# Shaping a nanobody against a PadR family regulator

Our target is a PadR family transcriptional regulator from Faecalibacterium prausnitzii. The site is mostly helical, with a short stretch of strand and loop.

Target sequence: MGVSENLKRGVTEIVLLALLSQQDMYGYEMAQAMRERSHEKFTLLETSMYPTLYRLQDNGYISAREELVGKRRKRTYYHLEPAGRAYFQKIFAEYMTVQQGVQEILTSCQEEVTDIEP

Starting nanobody: QVKLEESGGGLVQAGGSLRLSCAASGSTSSVLSYGWFRQAPGKEREFVADILAVIDLPYYADSVKGRFTIYRDNYKNTVYLQMNSLKPEDTAVYYCNALDRTTLENYWGQGTQVTVSS

Structure prediction before any mutation:
Amino acid sequence: MGVSENLKRGVTEIVLLALLSQQDMYGYEMAQAMRERSHEKFTLLETSMYPTLYRLQDNGYISAREELVGKRRKRTYYHLEPAGRAYFQKIFAEYMTVQQGVQEILTSCQEEVTDIEP
Amino acid sequence: QVKLEESGGGLVQAGGSLRLSCAASGSTSSVLSYGWFRQAPGKEREFVADILAVIDLPYYADSVKGRFTIYRDNYKNTVYLQMNSLKPEDTAVYYCNALDRTTLENYWGQGTQVTVSS
């Protein structure tokens, strides 16, 4: 668990909500999109996504519907709700702020090393 | 402060098209997203579409998806709403909206009337 799980959860929400802002998707489809569009840099097993999807649904950020595919197969499609769009905008803005802040700190550390004279 | 001025509203027959424009001025570098809302007589203001300013990621209400397109002209800080296949139900005052990145407060334009006759 620990810190890496918390960081992954925050980033996972951003990616899932961005995908759903474009179209309704089911779990496998979202996992494939993550992998393909990130060029293998952001991958999650489908089963690892469902706790996040359930929380987003419980909060009213997304909704789910079942569709019959073929004769007997069911798929659960997720849909982005207006509250979910607002939440996505908020966490995306927070992510950009954190990402920029971290980058500035890391750059400043490199500059301090570079400024050290022999 | 962001200032928003809508234009492009008017009267059109069902099945027709209109393009709304929203010219943004002032502190536009702090805008997270631009959007369109609409309000018909006797109804609450409802979300139509928005677009994230940083990455131009659009999102649409279900009632307009596939018929309306939101996009930006980066050079002029202008947001457009292309409305195709208009229906009488689309008749409303359309408001441009901007969401501030840091305060998460909304700025609104004055509105432009769209009337779709059968």

On the target, A18, S21 and Q22 lie beside a stretch running from H79 to M96. Numbering is sequential along each chain, with no antibody scheme. Every structure and change in binding here is predicted, not measured. At each step, a script makes swaps in the baseline, our best nanobody so far.

## CDR2 and its neighboring loops

Our model suggests that I55L with P58T, both in CDR2, enhances recognition of the target. Position 55 still only grazes target F92, and position 58 gives up a backbone hydrogen bond to target Q22. The benefit may come next door, where binder Y59 gains contact with target P82 and a hydrogen bond to the E81 backbone. We keep both swaps.

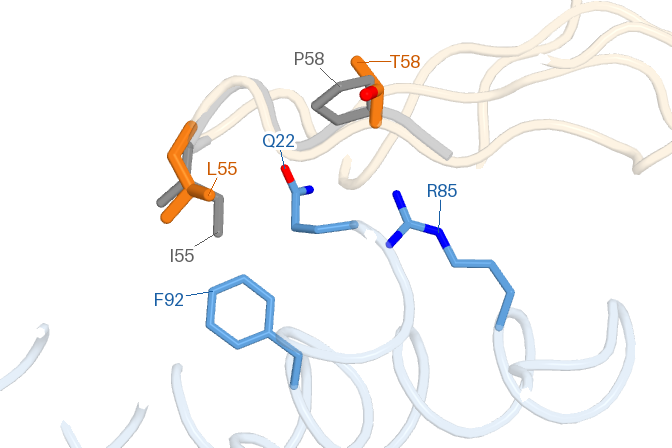
P58T and I55L near target Q22, R85 and F92, with old side chains gray, new ones orange and target residues blue. The close-ups each come from a single predicted structure, whose polar contacts are dashed; the description keeps to bonds found in a majority of the models.

For L57Q with Y59D, the predicted call is far worse. Binder L57 had rested against target A18, S21, Q22 and F88, while Y59 bonded to the target's L80 and E81 backbone. No reliable pose remains, plausibly because polar replacements sacrifice nonpolar packing.

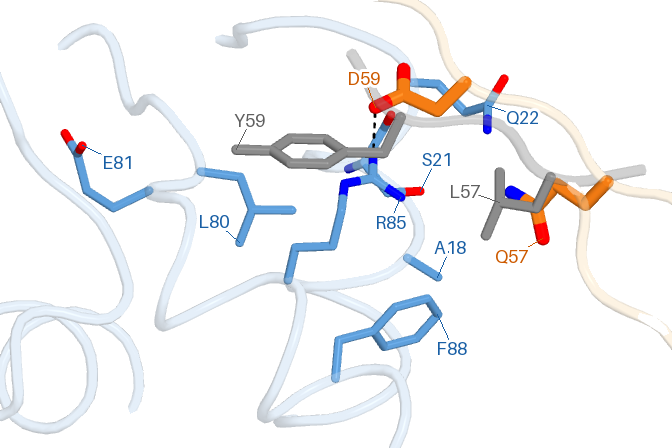
L57Q and Y59D near target A18, L80, E81 and F88.

Variant L52I with L99K shows a predicted gain in affinity. In CDR2, isoleucine keeps target F88 and F92 and adds R85 and Q89, while binder V54 and L55 settle against F92. In CDR3, lysine meets target Q89 as leucine did. Better CDR2 packing is a likely explanation, though we cannot separate the swaps. Both carry forward.

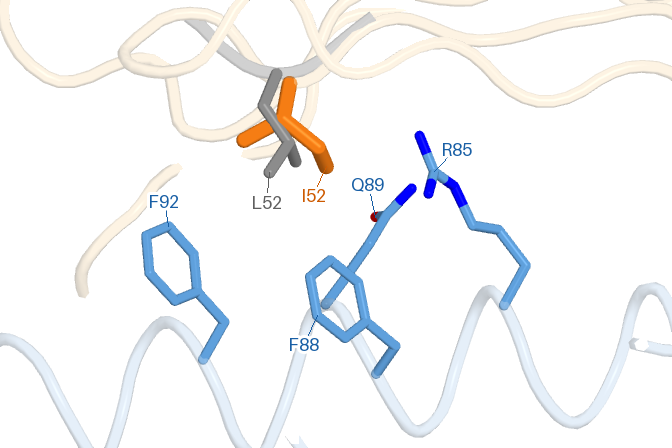
L52I beside target R85, F88, Q89 and F92.

The computed effect of L32K with R101G is strongly unfavorable. CDR1's L32 had touched target Q89 and A93, and CDR3's R101 lay against target M96. The model cannot place this variant confidently, perhaps because one contact acquires a charge while the other loses its side chain.

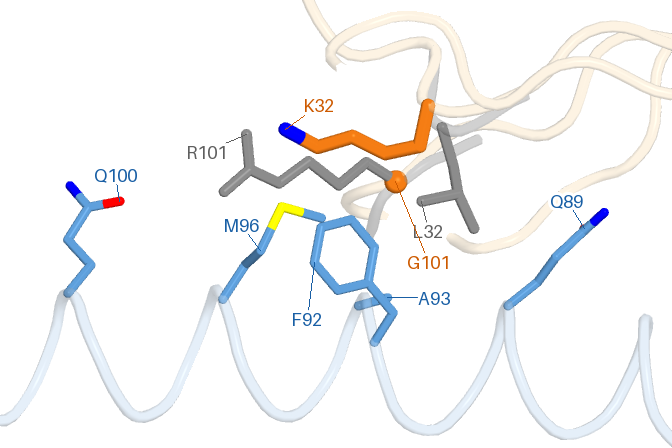
L32K and R101G laid onto the earlier pose, near target Q89, A93 and M96.

Between the baseline and S33Y with L57K, the better predicted binder is the baseline, by far. CDR1's small S33 had hydrogen-bonded to target Q89. Tyrosine may crowd that spot, and lysine would bring charge toward target A18 and F88, but the pose is uncertain.

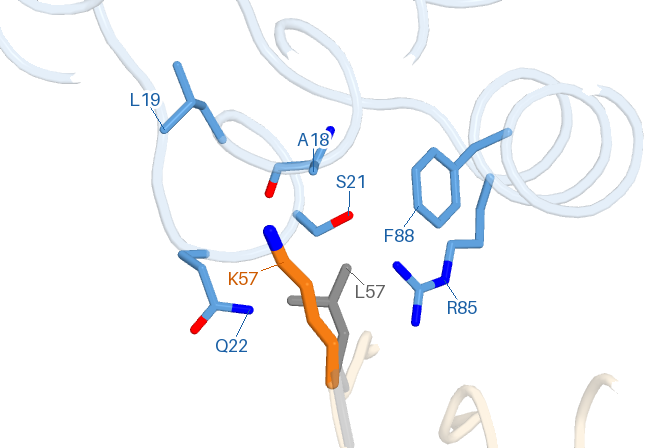
L57K laid onto the earlier pose, near target A18, S21 and F88.

## Around target R85 and Q89

Our model suggests that T58E with Y59F hinders recognition. Position 58 stays marginal. Phenylalanine still lies against target L80 and R85, but without the hydroxyl, the bonds to the L80 and E81 backbone disappear. That may be the cost, along with binder S33 losing its bond to target Q89.

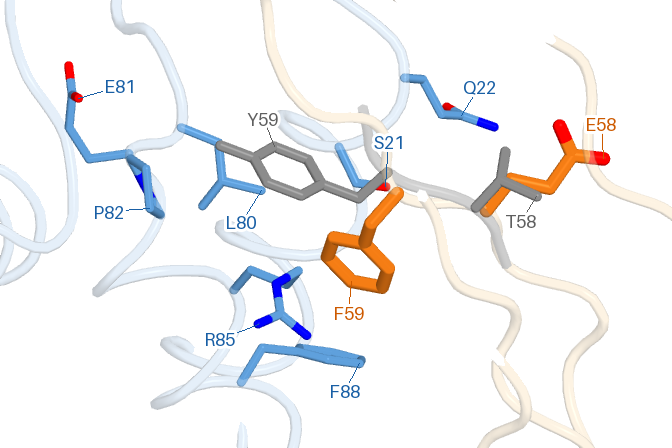
Y59F and T58E near target S21, L80, E81 and R85.

For D50G with Y59F, the predicted call is far worse. Tyrosine's hydrogen bonds go again, and glycine removes CDR2's salt bridge to target R85 and its hydrogen bond to Q89. Since Y59F appears in both steps, the larger drop suggests that the aspartate matters.

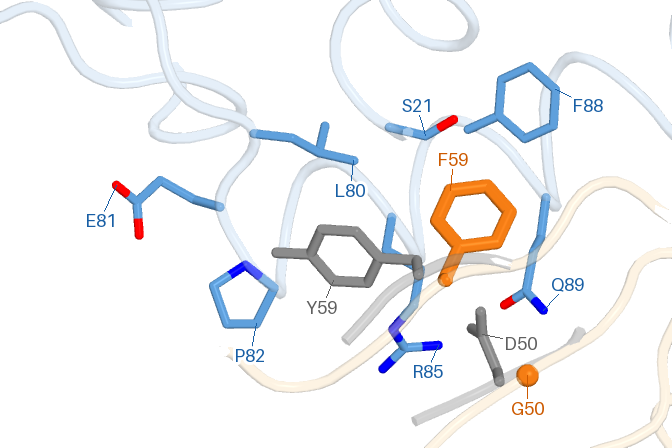
Y59F and D50G near target L80, E81, R85 and Q89.

Variant D50Y with I51D shows a large loss in predicted affinity, and no dependable pose. A bulky ring replaces the partner of target R85. The new aspartate probably cannot compensate from position 51, which had only brushed that arginine.

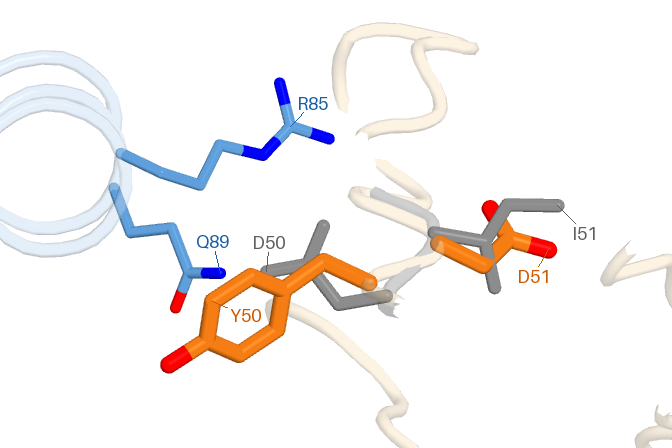
D50Y and I51D laid onto the earlier pose, beside target R85 and Q89.

The computed effect of L32K with S33N is strongly unfavorable, leaving the binding geometry unresolved. Both original CDR1 residues had met target Q89, one by packing and one by hydrogen bonding. L32K has now accompanied two large losses, though never on its own.

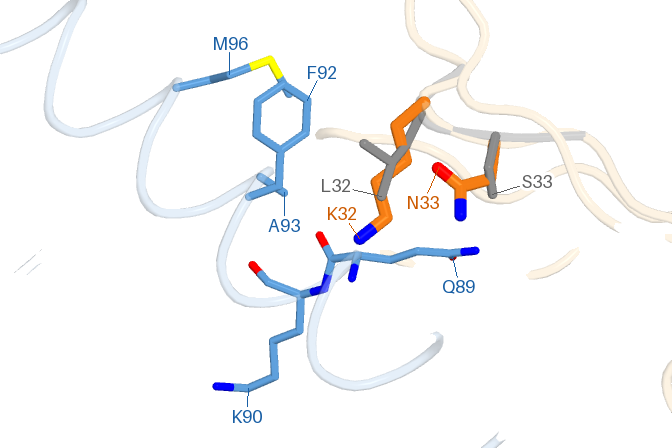
L32K and S33N laid onto the earlier pose, near target Q89 and A93.

Between the baseline and I52T with Y59G, the model strongly prefers the baseline and finds no convincing pose for the variant. Threonine offers less nonpolar surface to target F88 and F92, and glycine removes the ring beside target L80, P82 and R85. Two patches probably weaken together.

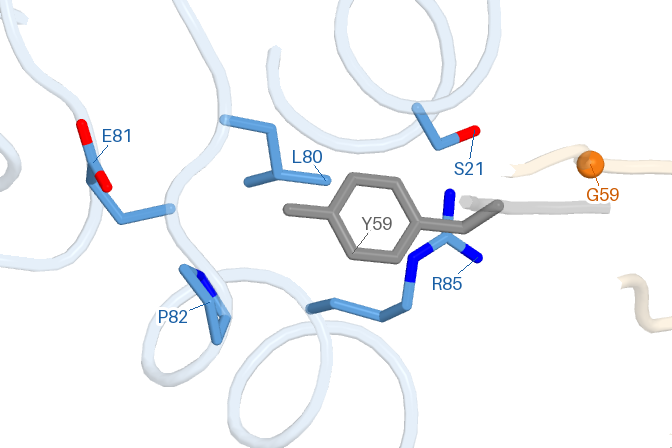
Y59G near target L80, E81, P82 and R85.

Our model suggests that L57I with Y59P greatly hinders recognition. Isoleucine changes the shape facing target A18 and F88. Proline cannot supply tyrosine's bonds to the target backbone and may distort CDR2, though we have no trustworthy pose to check.

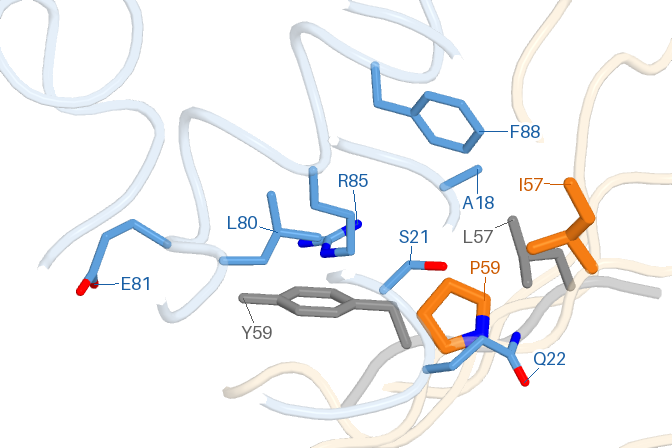
L57I and Y59P near target A18, L80, E81 and F88.

For L32Y with D50S, the predicted call is far worse, with no settled pose. Serine cannot form the salt bridge to target R85, and tyrosine may be too large where leucine met target Q89 and A93.

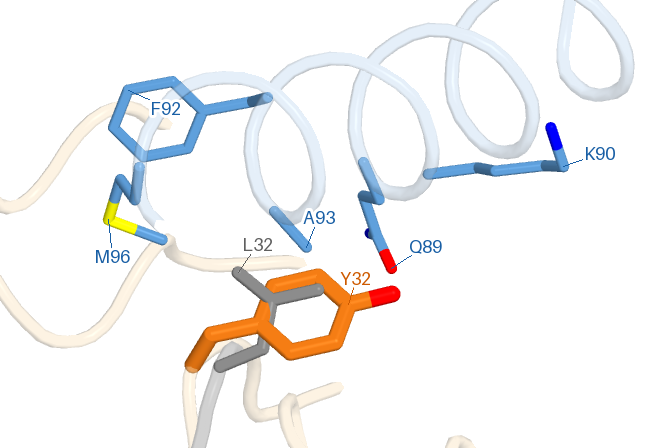
L32Y laid onto the earlier pose, near target Q89, F92 and A93.

## Along CDR2 and out to the rim

Variant I51V with A53V shows a predicted gain in affinity. Position 51 still only skims target R85, position 53 has no consistent contact before or after, and binder L32 loses target A93. The contacts do not explain this gain. Both CDR2 swaps join the baseline.

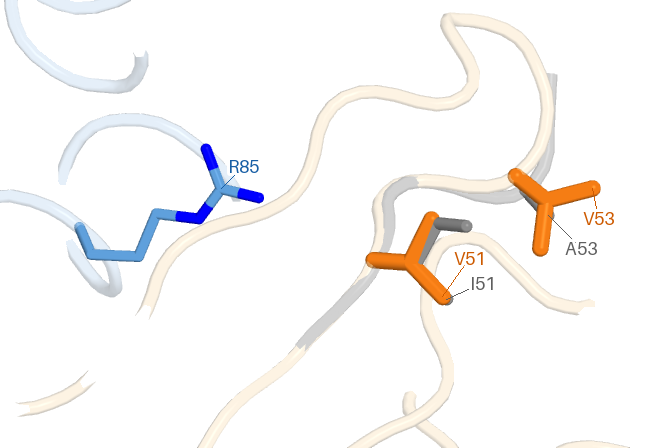
I51V and A53V shown with target R85.

The computed effect of S33K with L57S is strongly unfavorable, and the model cannot settle on a pose. Lysine may be too long to reproduce the bond to target Q89, while serine is probably too small and polar to cover target A18 and F88.

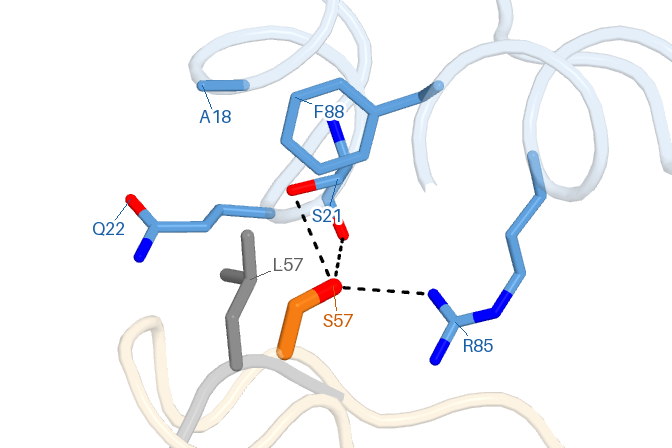
L57S near target A18, S21, Q22 and F88.

Between the baseline and T58M with Y59V, the better predicted binder is the baseline. Methionine's backbone gains a hydrogen bond to target Q22. Valine touches target S21 and R85 but no longer reaches L80, E81 or P82, which apparently outweighs the new bond.

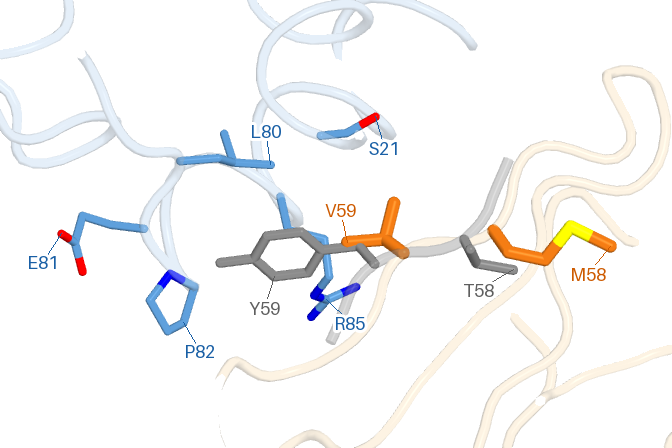
Y59V and T58M near target S21, L80, E81 and R85.

Our model suggests that D50E with L104G greatly hinders recognition, with no reliable pose. Glutamate keeps the charge, but its extra length may spoil the fit to target R85 and Q89. Glycine also removes CDR3's side chain against target K90, so either swap could be responsible.

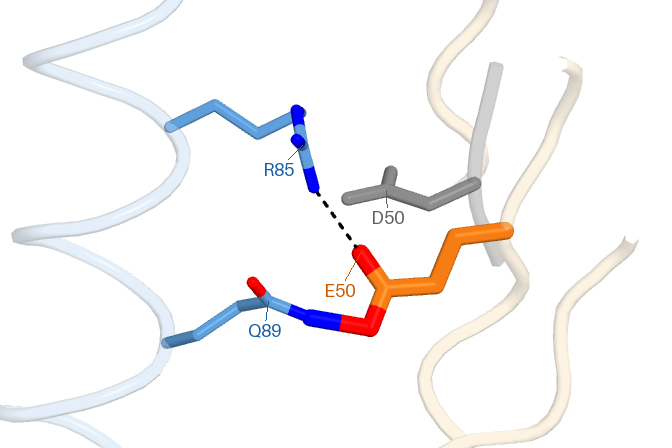
D50E beside target R85 and Q89.

For L57F with Y59I, the predicted call is far worse, and the pose shifts. Phenylalanine reaches target F92 but loses S21, Q22 and the backbone hydrogen bond to R85. Isoleucine forfeits the bonds to target L80 and E81. Nonpolar bulk seems a poor substitute for these directional contacts.

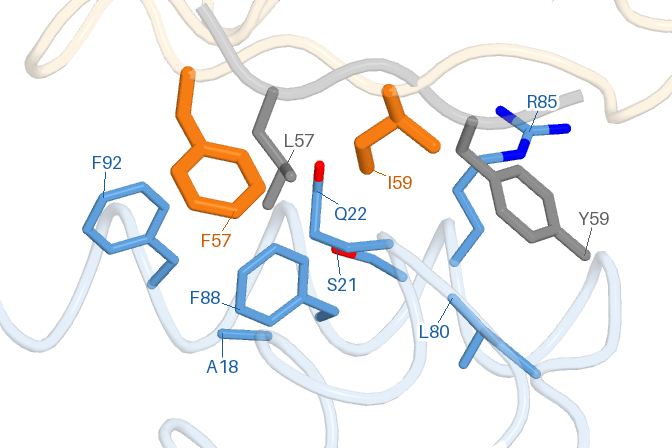
L57F and Y59I near target A18, R85, F88 and F92.

Variant I52L with L55Y shows a loss in predicted affinity. Returning to leucine gives up target R85 and Q89, while tyrosine keeps target F92 but loses F88. This fits the idea that isoleucine's branching suits position 52, although again two things change together.

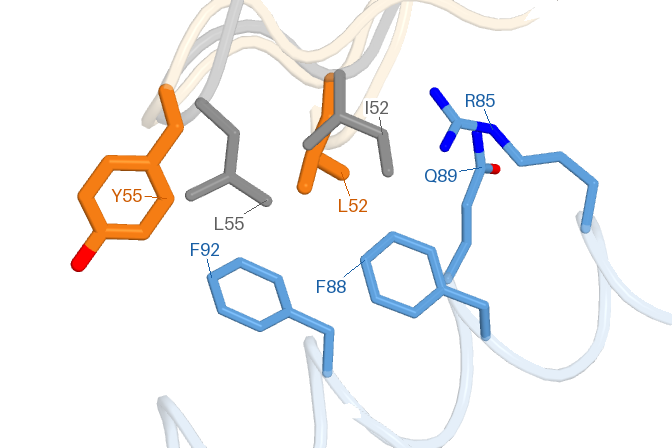
I52L and L55Y near target R85, F88, Q89 and F92.

## The whole interface

Our best design carries I51V, L52I, A53V, I55L, P58T and L99K. It is predicted to bind far better than the start, with a confidently modelled interface.

Final nanobody: QVKLEESGGGLVQAGGSLRLSCAASGSTSSVLSYGWFRQAPGKEREFVADVIVVLDLTYYADSVKGRFTIYRDNYKNTVYLQMNSLKPEDTAVYYCNAKDRTTLENYWGQGTQVTVSS

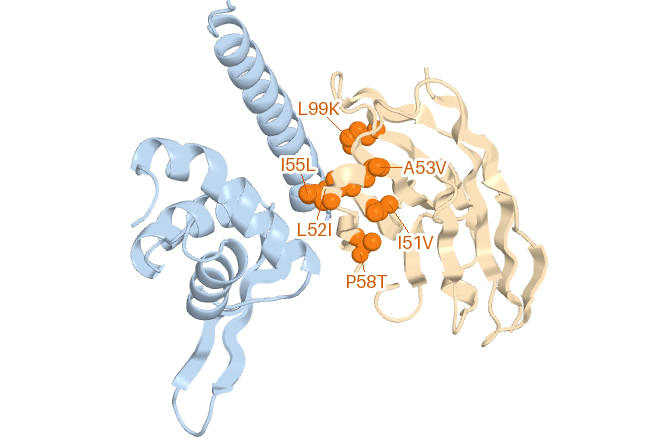
The final complex, with the target pale blue, the binder pale orange and side chains that differ from the start as orange spheres.

So what does this target want? Because the swaps come in pairs, each preference is an inference. The predictions favor an interface carried by CDR2: aspartate at 50 for target R85 and Q89, leucine at 57 against target A18 and F88, and tyrosine at 59 to reach the target's L80 and E81 backbone. Binder I52, V54 and L55 supply aliphatic cover for the target's F88 and F92 patch.

Around that core, the predictions favor keeping binder L32 and the small hydrogen-bonding S33 at target Q89, with CDR3's K99, R101 and L104 resting on target Q89, M96 and K90, respectively. They argue against losing the aspartate at 50 or the tyrosine at 59, putting polar residues at 57, crowding 32 and 33, or trimming contact residues to glycine.